Side-chain replacements in a nanobody modelled against the bacterial UPF0235 protein DRG63_11720

The starting design was a nanobody that lay along a helix of the bacterial UPF0235 protein DRG63_11720, with its CDR3 reaching across to the neighbouring strands. Every structure and outcome described here came from computation rather than measurement. Numbering is sequential along each chain and follows no antibody scheme.

Target sequence: MGEGKHREAKIRVKVIPGASKNQIVGLEDGLVRIKIAAPPVKGKANKTLRDYLAKRLRVKKGDIEITSGEHSRVKTVSITGMDEEEVIQVMLRAISAQNKSIS

Starting nanobody: QVQLQESGGGLVQAGGSLRLSCAASGREFSDPVNGWFRQAPGKEREFVAAISYKKGSTNYADSVKGRFTISRDNAKNTVYLQMNSLKPEDTAVYYCAAVERGPNPGLEIYWGQGTQVTVSS

Structure prediction before any mutation:
């Protein structure tokens, strides 16, 4: 029961709100750049970000926590139930599916 | 800063095999994840395969499962992509990638320059 909950990863993200769809677009400057299909209104982009990450990573919404930068486009996100390598593999797979040009 | 150098590309007939290599230099070969991407003419760069450092866990694009195998040799600081049962639709420039921690908390991806793979029917 608790063994999965003891695995934890942290990532730093840059949220790009107001997009047409949710999309991981790259890793740059130590940040996972994520387009979020929500207006740049406090709380809505954060909720959409958490929902998107939970779905993409196949974890519960409660396993996704914004631990810093709640009111900033640059945030630290903690993921319970996954280690860093697992999160990175999901990010890599998502990036290739979303690229529109040579990166 | 890591430098990635691909090799092993070339021309091969359908049904054939190639092994791509990606040699890493410039720092320790301990990147959390290494991978391969490819880009065919007129198409977007797409994920092919990834391997994790600690667990050695692998992940593959559906289009290559069962035909391609990613591996790494830490003593040689090298990641490999064994490509079997090659098809014309595998024709692309193949890029290796390394994900590593940047100077700030966070993750960065580094790319090689690419190696051409051409599969003739």
């Amino acid at each position: 029961m608790g063994e999965g909950k003891h695995r934890e990863a942290k990532i730093r993200v840059k949220v790009i709100p107001g997009a047409s769809k949710n999309q991981i677009v790259g890793l740059e400057d130590g940040l996972v750049r994520i387009k979020i299909a929500a207006p740049p209104v406090k709380g809505k982009a954060n909720k959409t970000l958490r929902d998107y990450l939970a779905k993409r990573l196949r974890v519960k919404k409660g396993d996704i926590e914004i631990t810093s930068g709640e009111h900033s486009r640059v945030k630290t996100v903690s993921i319970t139930g996954m280690d860093e390598e697992e999160v990175i593999q999901v990010m890599l797979r998502a990036i290739s599916a979303q690229n529109k040009s040579i990166s | 800063q890591v430098q990635l150098q691909e090799s092993g590309g070339g021309l091969v007939q359908a049904g054939g095999s190639l092994r791509l290599s990606c040699a890493a230099s410039g720092r320790e070969f301990s990147d959390p994840v290494n991978g391969w991407f490819r880009q065919a003419p007129g198409k977007e760069r797409e994920f092919v395969a990834a391997i994790s450092y600690k667990k050695g866990s692998t992940n593959y694009a559906d289009s290559v499962k069962g035909r391609f195998t990613i591996s790494r040799d830490n003593a040689k600081n090298t990641v490999y992509l064994q490509m079997n049962s090659l098809k014309p639709e595998d024709t692309a420039v193949y890029y290796c990638a390394a994900v590593e921690r940047g100077p700030n908390p966070g993750l960065e991806i580094y790319w090689g320059q690419g190696t051409q793979v051409t599969v003739s029917s």

The binder's Pro32, Val33, Phe37, Phe47, Val99, Leu107 and Ile109 covered a hydrophobic patch formed by target Leu27, Ile88 and Leu92. Around it, CDR2 hydrogen-bonded to target Glu85 and Gln89, while binder Asp62 and Arg101 formed salt bridges with target Arg93 and Glu84, respectively. Each variant was built on and compared with the best design so far, termed the template. All replacements were in the binder.

Val33Leu + Ser52Arg + Pro105Asp lowered predicted affinity sharply. In the template, Val33 rested on the target helix, Ser52 hydrogen-bonded to target Glu85, and Pro105 lay against target Arg12. The variant could not be placed reliably, so crowding by the larger side chains at 33 and 52 was only a possible explanation.

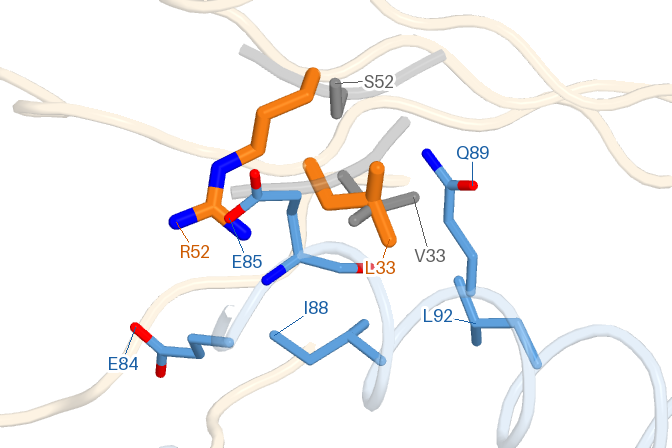
Val33Leu and Ser52Arg near target Glu85, Ile88 and Gln89, with old side chains gray, new ones orange and target residues blue. Here and below, any dashes link polar atoms that lie close in one sampled model; the discussion ignores those that don't recur across predictions.

With Val99Ser + Arg101Ser, predicted affinity fell steeply. Val99 had covered target Ile88 and Leu92, and Arg101 had paired with target Glu84. Serine offers little nonpolar surface and no charge, so both interactions may have suffered, although no dependable pose emerged to show this.

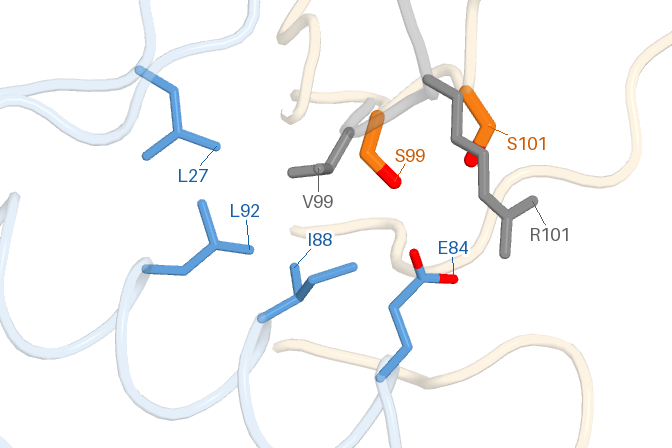
Val99Ser and Arg101Ser, superimposed on the template's pose, beside target Glu84, Ile88 and Leu92.

Ala50Phe + Lys54Arg produced a large fall in predicted affinity. Phe50 pressed against target Gln89 and Leu92, which alanine had only grazed, while position 54 lost its backbone hydrogen bond to target Glu85. The links from binder Ser57 and Asp62 to target Gln89 and Arg93 also broke, suggesting that the ring had wedged the surfaces apart.

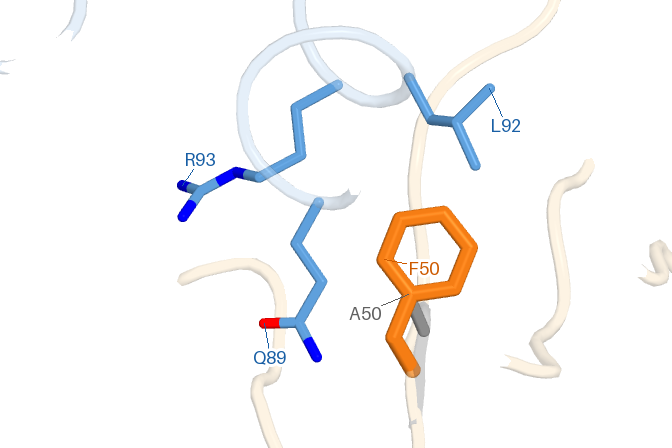
Ala50Phe beside target Gln89, Leu92 and Arg93.

Predicted affinity fell with Ser52Lys + Pro105Asp. Lys52 gained a salt bridge to target Glu86, but the hydrogen bonds from binder positions 52, 53 and 54 to target Glu85 disappeared, and Asp105 scarcely reached target Arg12. The new charge pair apparently could not repay these losses.

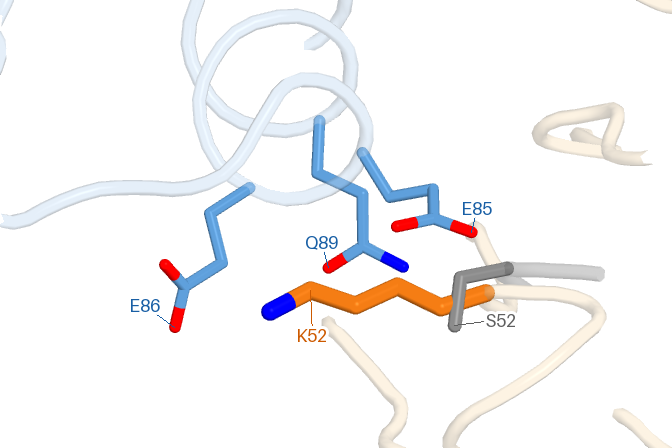
Ser52Lys with target Glu85, Glu86 and Gln89.

Lys54Arg + Gly106Asp left predicted affinity essentially unchanged, and the template was retained. Arg54 kept the backbone bond to target Glu85 and added salt bridges to it and to target Asp83. Asp106 paired with target Arg12, which glycine had not contacted. Such pairs may gain little once the cost of shedding water is paid.

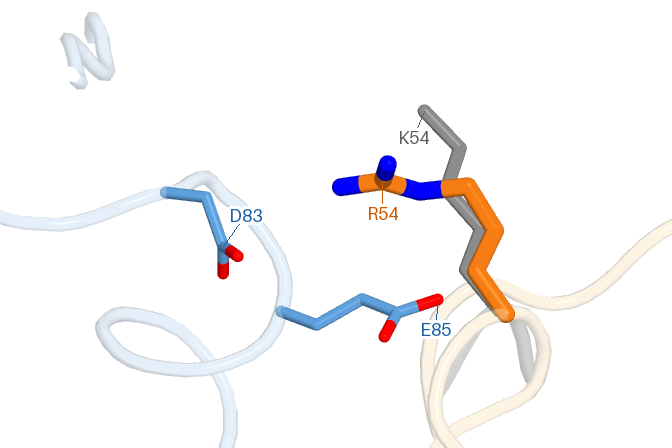
Lys54Arg near target Asp83 and Glu85.

For Ser52Pro + Ile109Tyr, predicted affinity dropped far below that of the template. Tyr109 extended the contact with target Leu27 to Glu28 and Gly30. However, Pro52 gave up the hydrogen bond to target Glu85, binder Lys55 parted from target Asp83, and binder Pro32 left target Ile88. The rigid proline may have distorted CDR2, though the tyrosine could also have contributed.

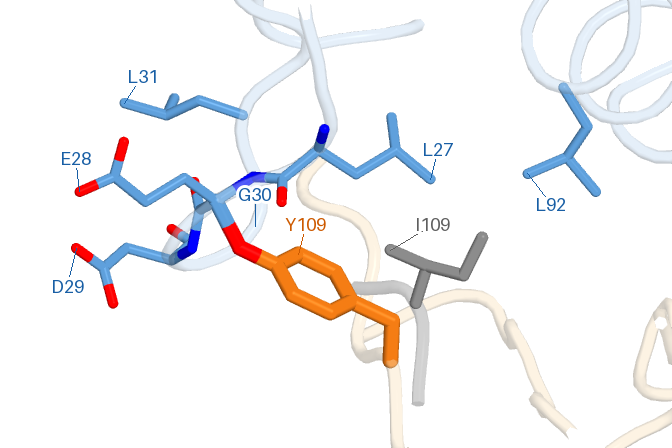
Ile109Tyr beside target Leu27, Glu28 and Gly30.

Lys54Ser + Leu107His + Ile109Leu raised predicted affinity and became the template. Ser54 added a side-chain hydrogen bond to target Glu85 as binder Ser52 lost its own, and Leu109 stayed on target Leu27. His107 preserved leucine's contact with target Ile88 and backbone bond to target Gly30, exchanged target Leu27 for Ile11, and hydrogen-bonded to target Glu84. A ring able both to pack and to hydrogen-bond plausibly suited this partly polar site, but its contribution was not isolated.

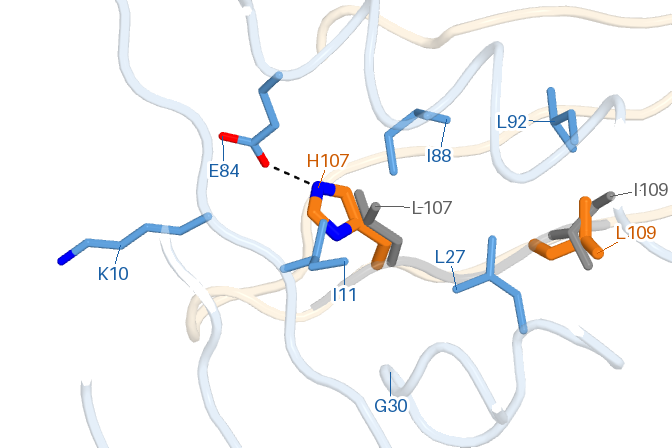
Leu107His and Ile109Leu among target Ile11, Leu27, Gly30, Glu84 and Ile88.

Ser54Thr + Lys55Tyr made no appreciable difference to predicted affinity and was not kept. Threonine, which also carries a hydroxyl, reproduced serine's bonds to target Glu85. Tyr55 removed a positive charge from the vicinity of target Arg7 but only brushed target Asp83.

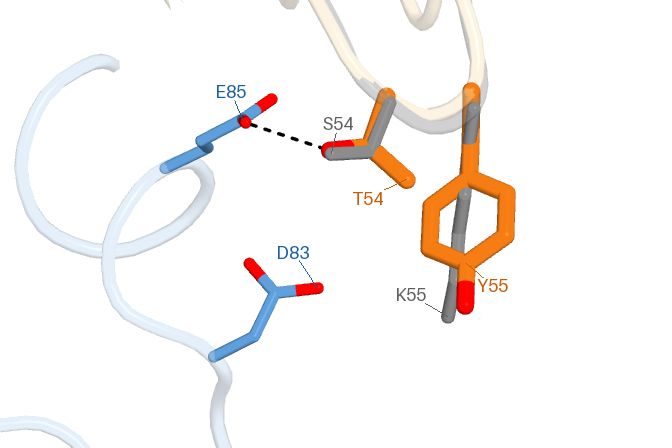
Ser54Thr and Lys55Tyr near target Asp83 and Glu85.

Val33Ala + Asn59Arg caused predicted affinity to fall sharply. Valine had fitted against target Glu85 and Ile88, whereas alanine hardly reached the helix. Arg59 lay on target Gln89 and forfeited asparagine's hydrogen bond to target Arg93. Either lost packing or a positive charge introduced near that arginine could have been responsible.

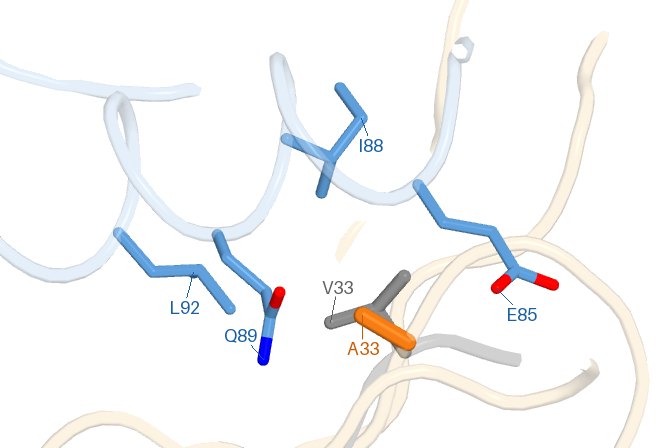
Val33Ala facing target Glu85, Ile88, Gln89 and Leu92.

After Ser54Tyr + Val99Ser + His107Phe, predicted affinity was much lower. Tyr54 bonded to target Glu85 through its backbone only, and Ser99 lost target Leu27 and Leu92. Phe107 still touched target Ile88 but lacked histidine's hydrogen bonds to target Glu84 and Gly30. Both variants carrying Ser99 had thus fared badly, consistent with a need for a hydrophobic residue there.

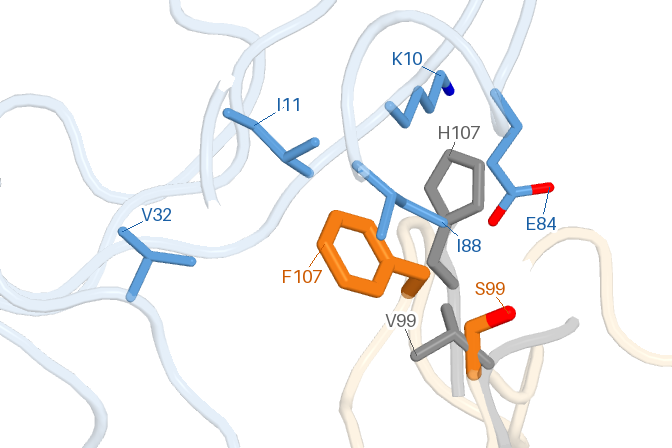
His107Phe and Val99Ser near target Ile11, Glu84 and Ile88, with the template superimposed on the variant's pose.

Ile51Gly + Thr58Val reduced predicted affinity. Both positions were marginal to target Gln89 before and after, and that residue lost contact with binder Ala50 while gaining a hydrogen bond from binder Ser57. These shifts did not clearly explain the result; removing the isoleucine side chain may have loosened the support for CDR2.

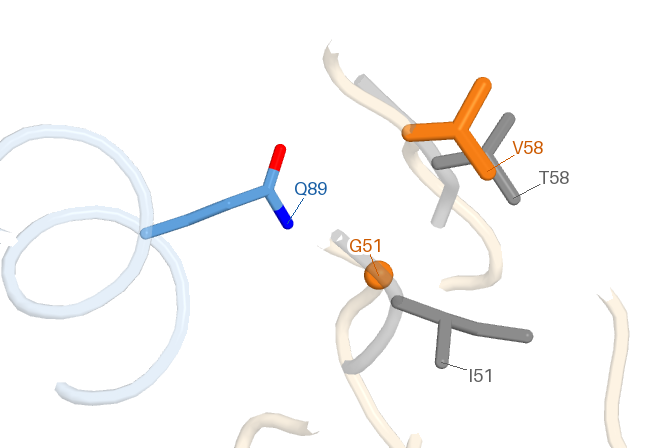
Ile51Gly and Thr58Val with target Gln89.

With Asp31Ile + Pro105Ala, predicted affinity rose, and both replacements entered the template. Ala105 kept the backbone pairing with target Arg12 that proline made in the preceding template, but nestled against target Lys10 and Ile11. Ile31 made no persistent contact, although it removed a negative charge near target Glu85. Closer seating on the strand or weaker repulsion might have accounted for the gain.

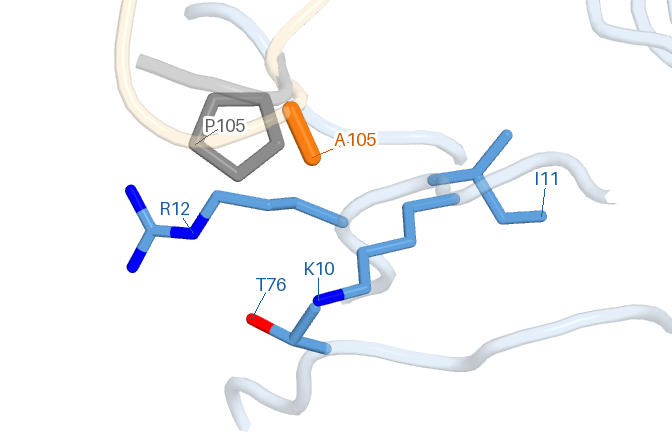
Pro105Ala alongside target Lys10, Ile11 and Arg12.

Val33Ile + Ala105Asp brought a fall in predicted affinity. Ile33 touched the same helix residues as valine, while Asp105 retained the backbone bond to target Arg12 but lost target Ile11. Aspartate at 105 accompanied a fall each time it appeared, suggesting that the site preferred a nonpolar residue despite its basic neighbours, though it was never tested alone.

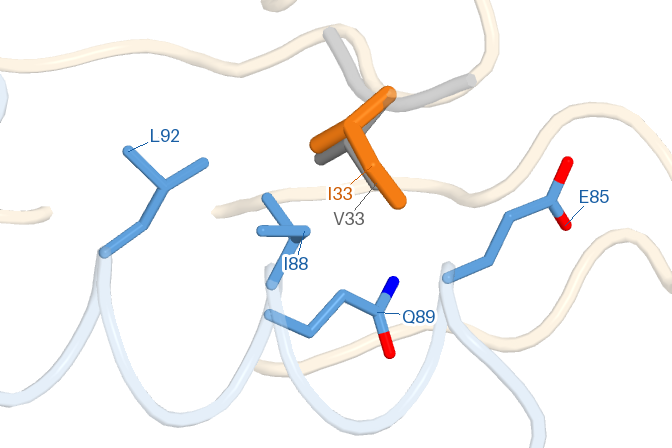
Val33Ile against target Glu85, Ile88 and Gln89.

Predicted affinity held roughly level with Ala50Pro + Asn59Thr, so the template stood. Proline took over alanine's contact with target Gln89, and Thr59 lost the hydrogen bond to target Arg93. That bond therefore appeared dispensable, and its loss alone was unlikely to explain the earlier fall with Val33Ala + Asn59Arg.

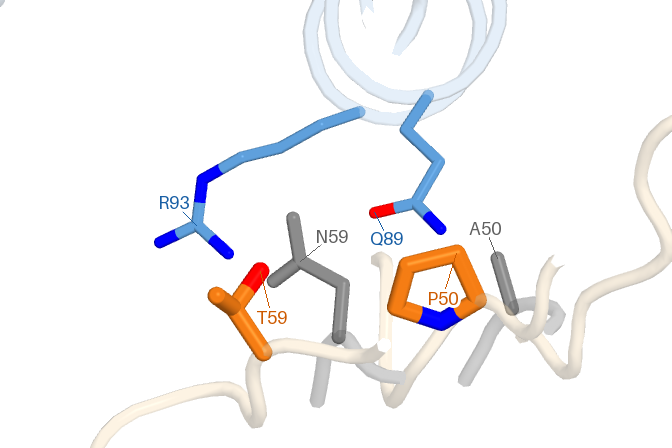
Asn59Thr and Ala50Pro beside target Gln89 and Arg93.

Ile51Ala + Gly106Leu scarcely moved predicted affinity and was set aside. Position 51 remained peripheral. Leu106 settled on target Arg12 and Gly30, which glycine had merely skimmed, but binder Glu108 lost a hydrogen bond to the backbone of target Asp29, perhaps offsetting the added packing.

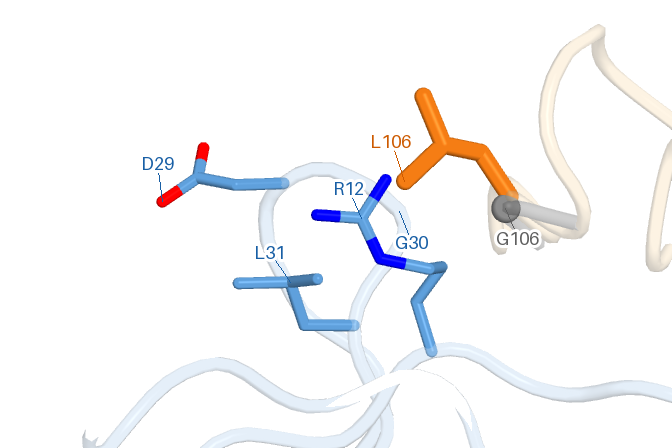
Gly106Leu near target Arg12, Asp29 and Gly30.

Tyr53Ser + Ser54Asn + Arg101Pro gave about the same predicted affinity as the template and was not adopted. Ser53 gained hydrogen bonds to target Glu85, while Asn54 kept only the backbone one. Pro101 abandoned the salt bridge with target Glu84, implying that this bridge was either minor or compensated by the other changes.

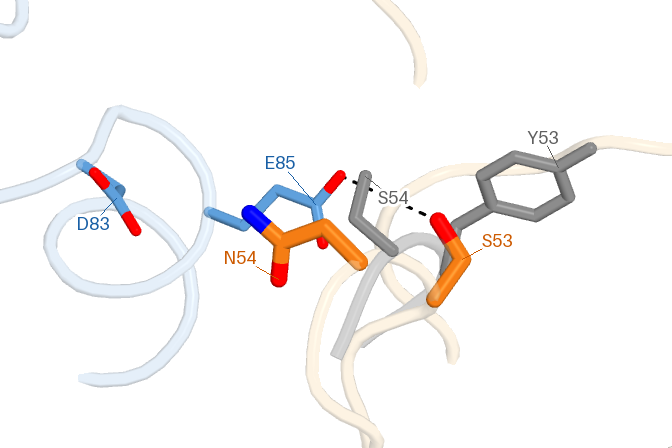
Ser54Asn and Tyr53Ser with target Asp83 and Glu85.

Ser52Gly + Gly106Arg increased predicted affinity and was carried forward. Gly52 largely withdrew from target Glu85, while the backbone of binder Tyr53 regained its hydrogen bond to that residue. Arg106 lay against target Arg12 and Gly30, despite the like charge of the former, and hydrogen-bonded to the backbone of target Asp29. That bond, which Leu106 had lacked, may have helped, as may the extra room at position 52.

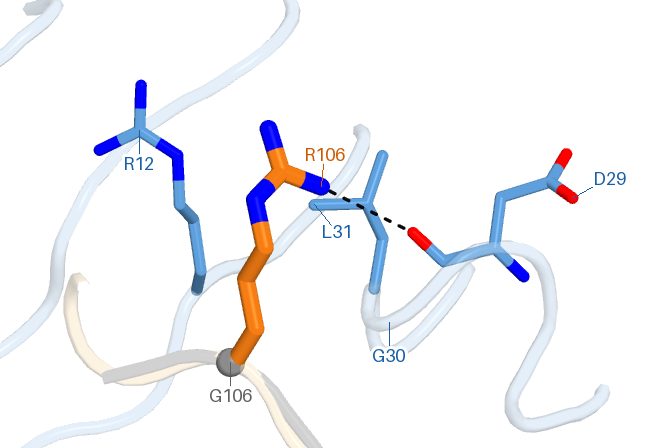
Gly106Arg beside target Arg12, Asp29 and Gly30.

This last variant was the best overall, with a confidently modelled interface and a predicted affinity far above that of the start. It carried Asp31Ile + Ser52Gly + Lys54Ser + Pro105Ala + Gly106Arg + Leu107His + Ile109Leu.

Final nanobody: QVQLQESGGGLVQAGGSLRLSCAASGREFSIPVNGWFRQAPGKEREFVAAIGYSKGSTNYADSVKGRFTISRDNAKNTVYLQMNSLKPEDTAVYYCAAVERGPNARHELYWGQGTQVTVSS

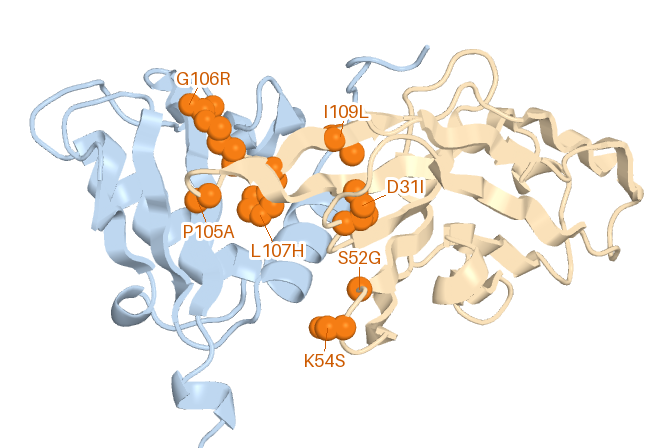
The whole final complex, with the target pale blue, the binder pale orange and side chains that differ from the start as orange spheres.

Taken together, the predictions favored a binder that covered target Leu27, Ile88 and Leu92 with moderately sized hydrophobic side chains: valine at 33 and 99 and leucine at 109, supported by the unchanged Phe37 and Phe47. In CDR2 they favored compact residues at 50 and 52 and serine or threonine at 54, with the backbone free to hydrogen-bond to target Glu85. In CDR3 they favored alanine at 105 against the target strand, arginine at 106 reaching the backbone of target Asp29, and histidine at 107 between target Ile11, Glu84 and Ile88. Because replacements always came in groups, these individual preferences remained inferences.

The predictions disfavored variants with a resized side chain at 33, phenylalanine at 50, a long basic residue or proline at 52, serine at 99 or aspartate at 105. Extra salt bridges did not reliably raise predicted affinity, and the favored designs combined close packing with intact backbone hydrogen bonds to target Arg12, Gly30 and Glu85.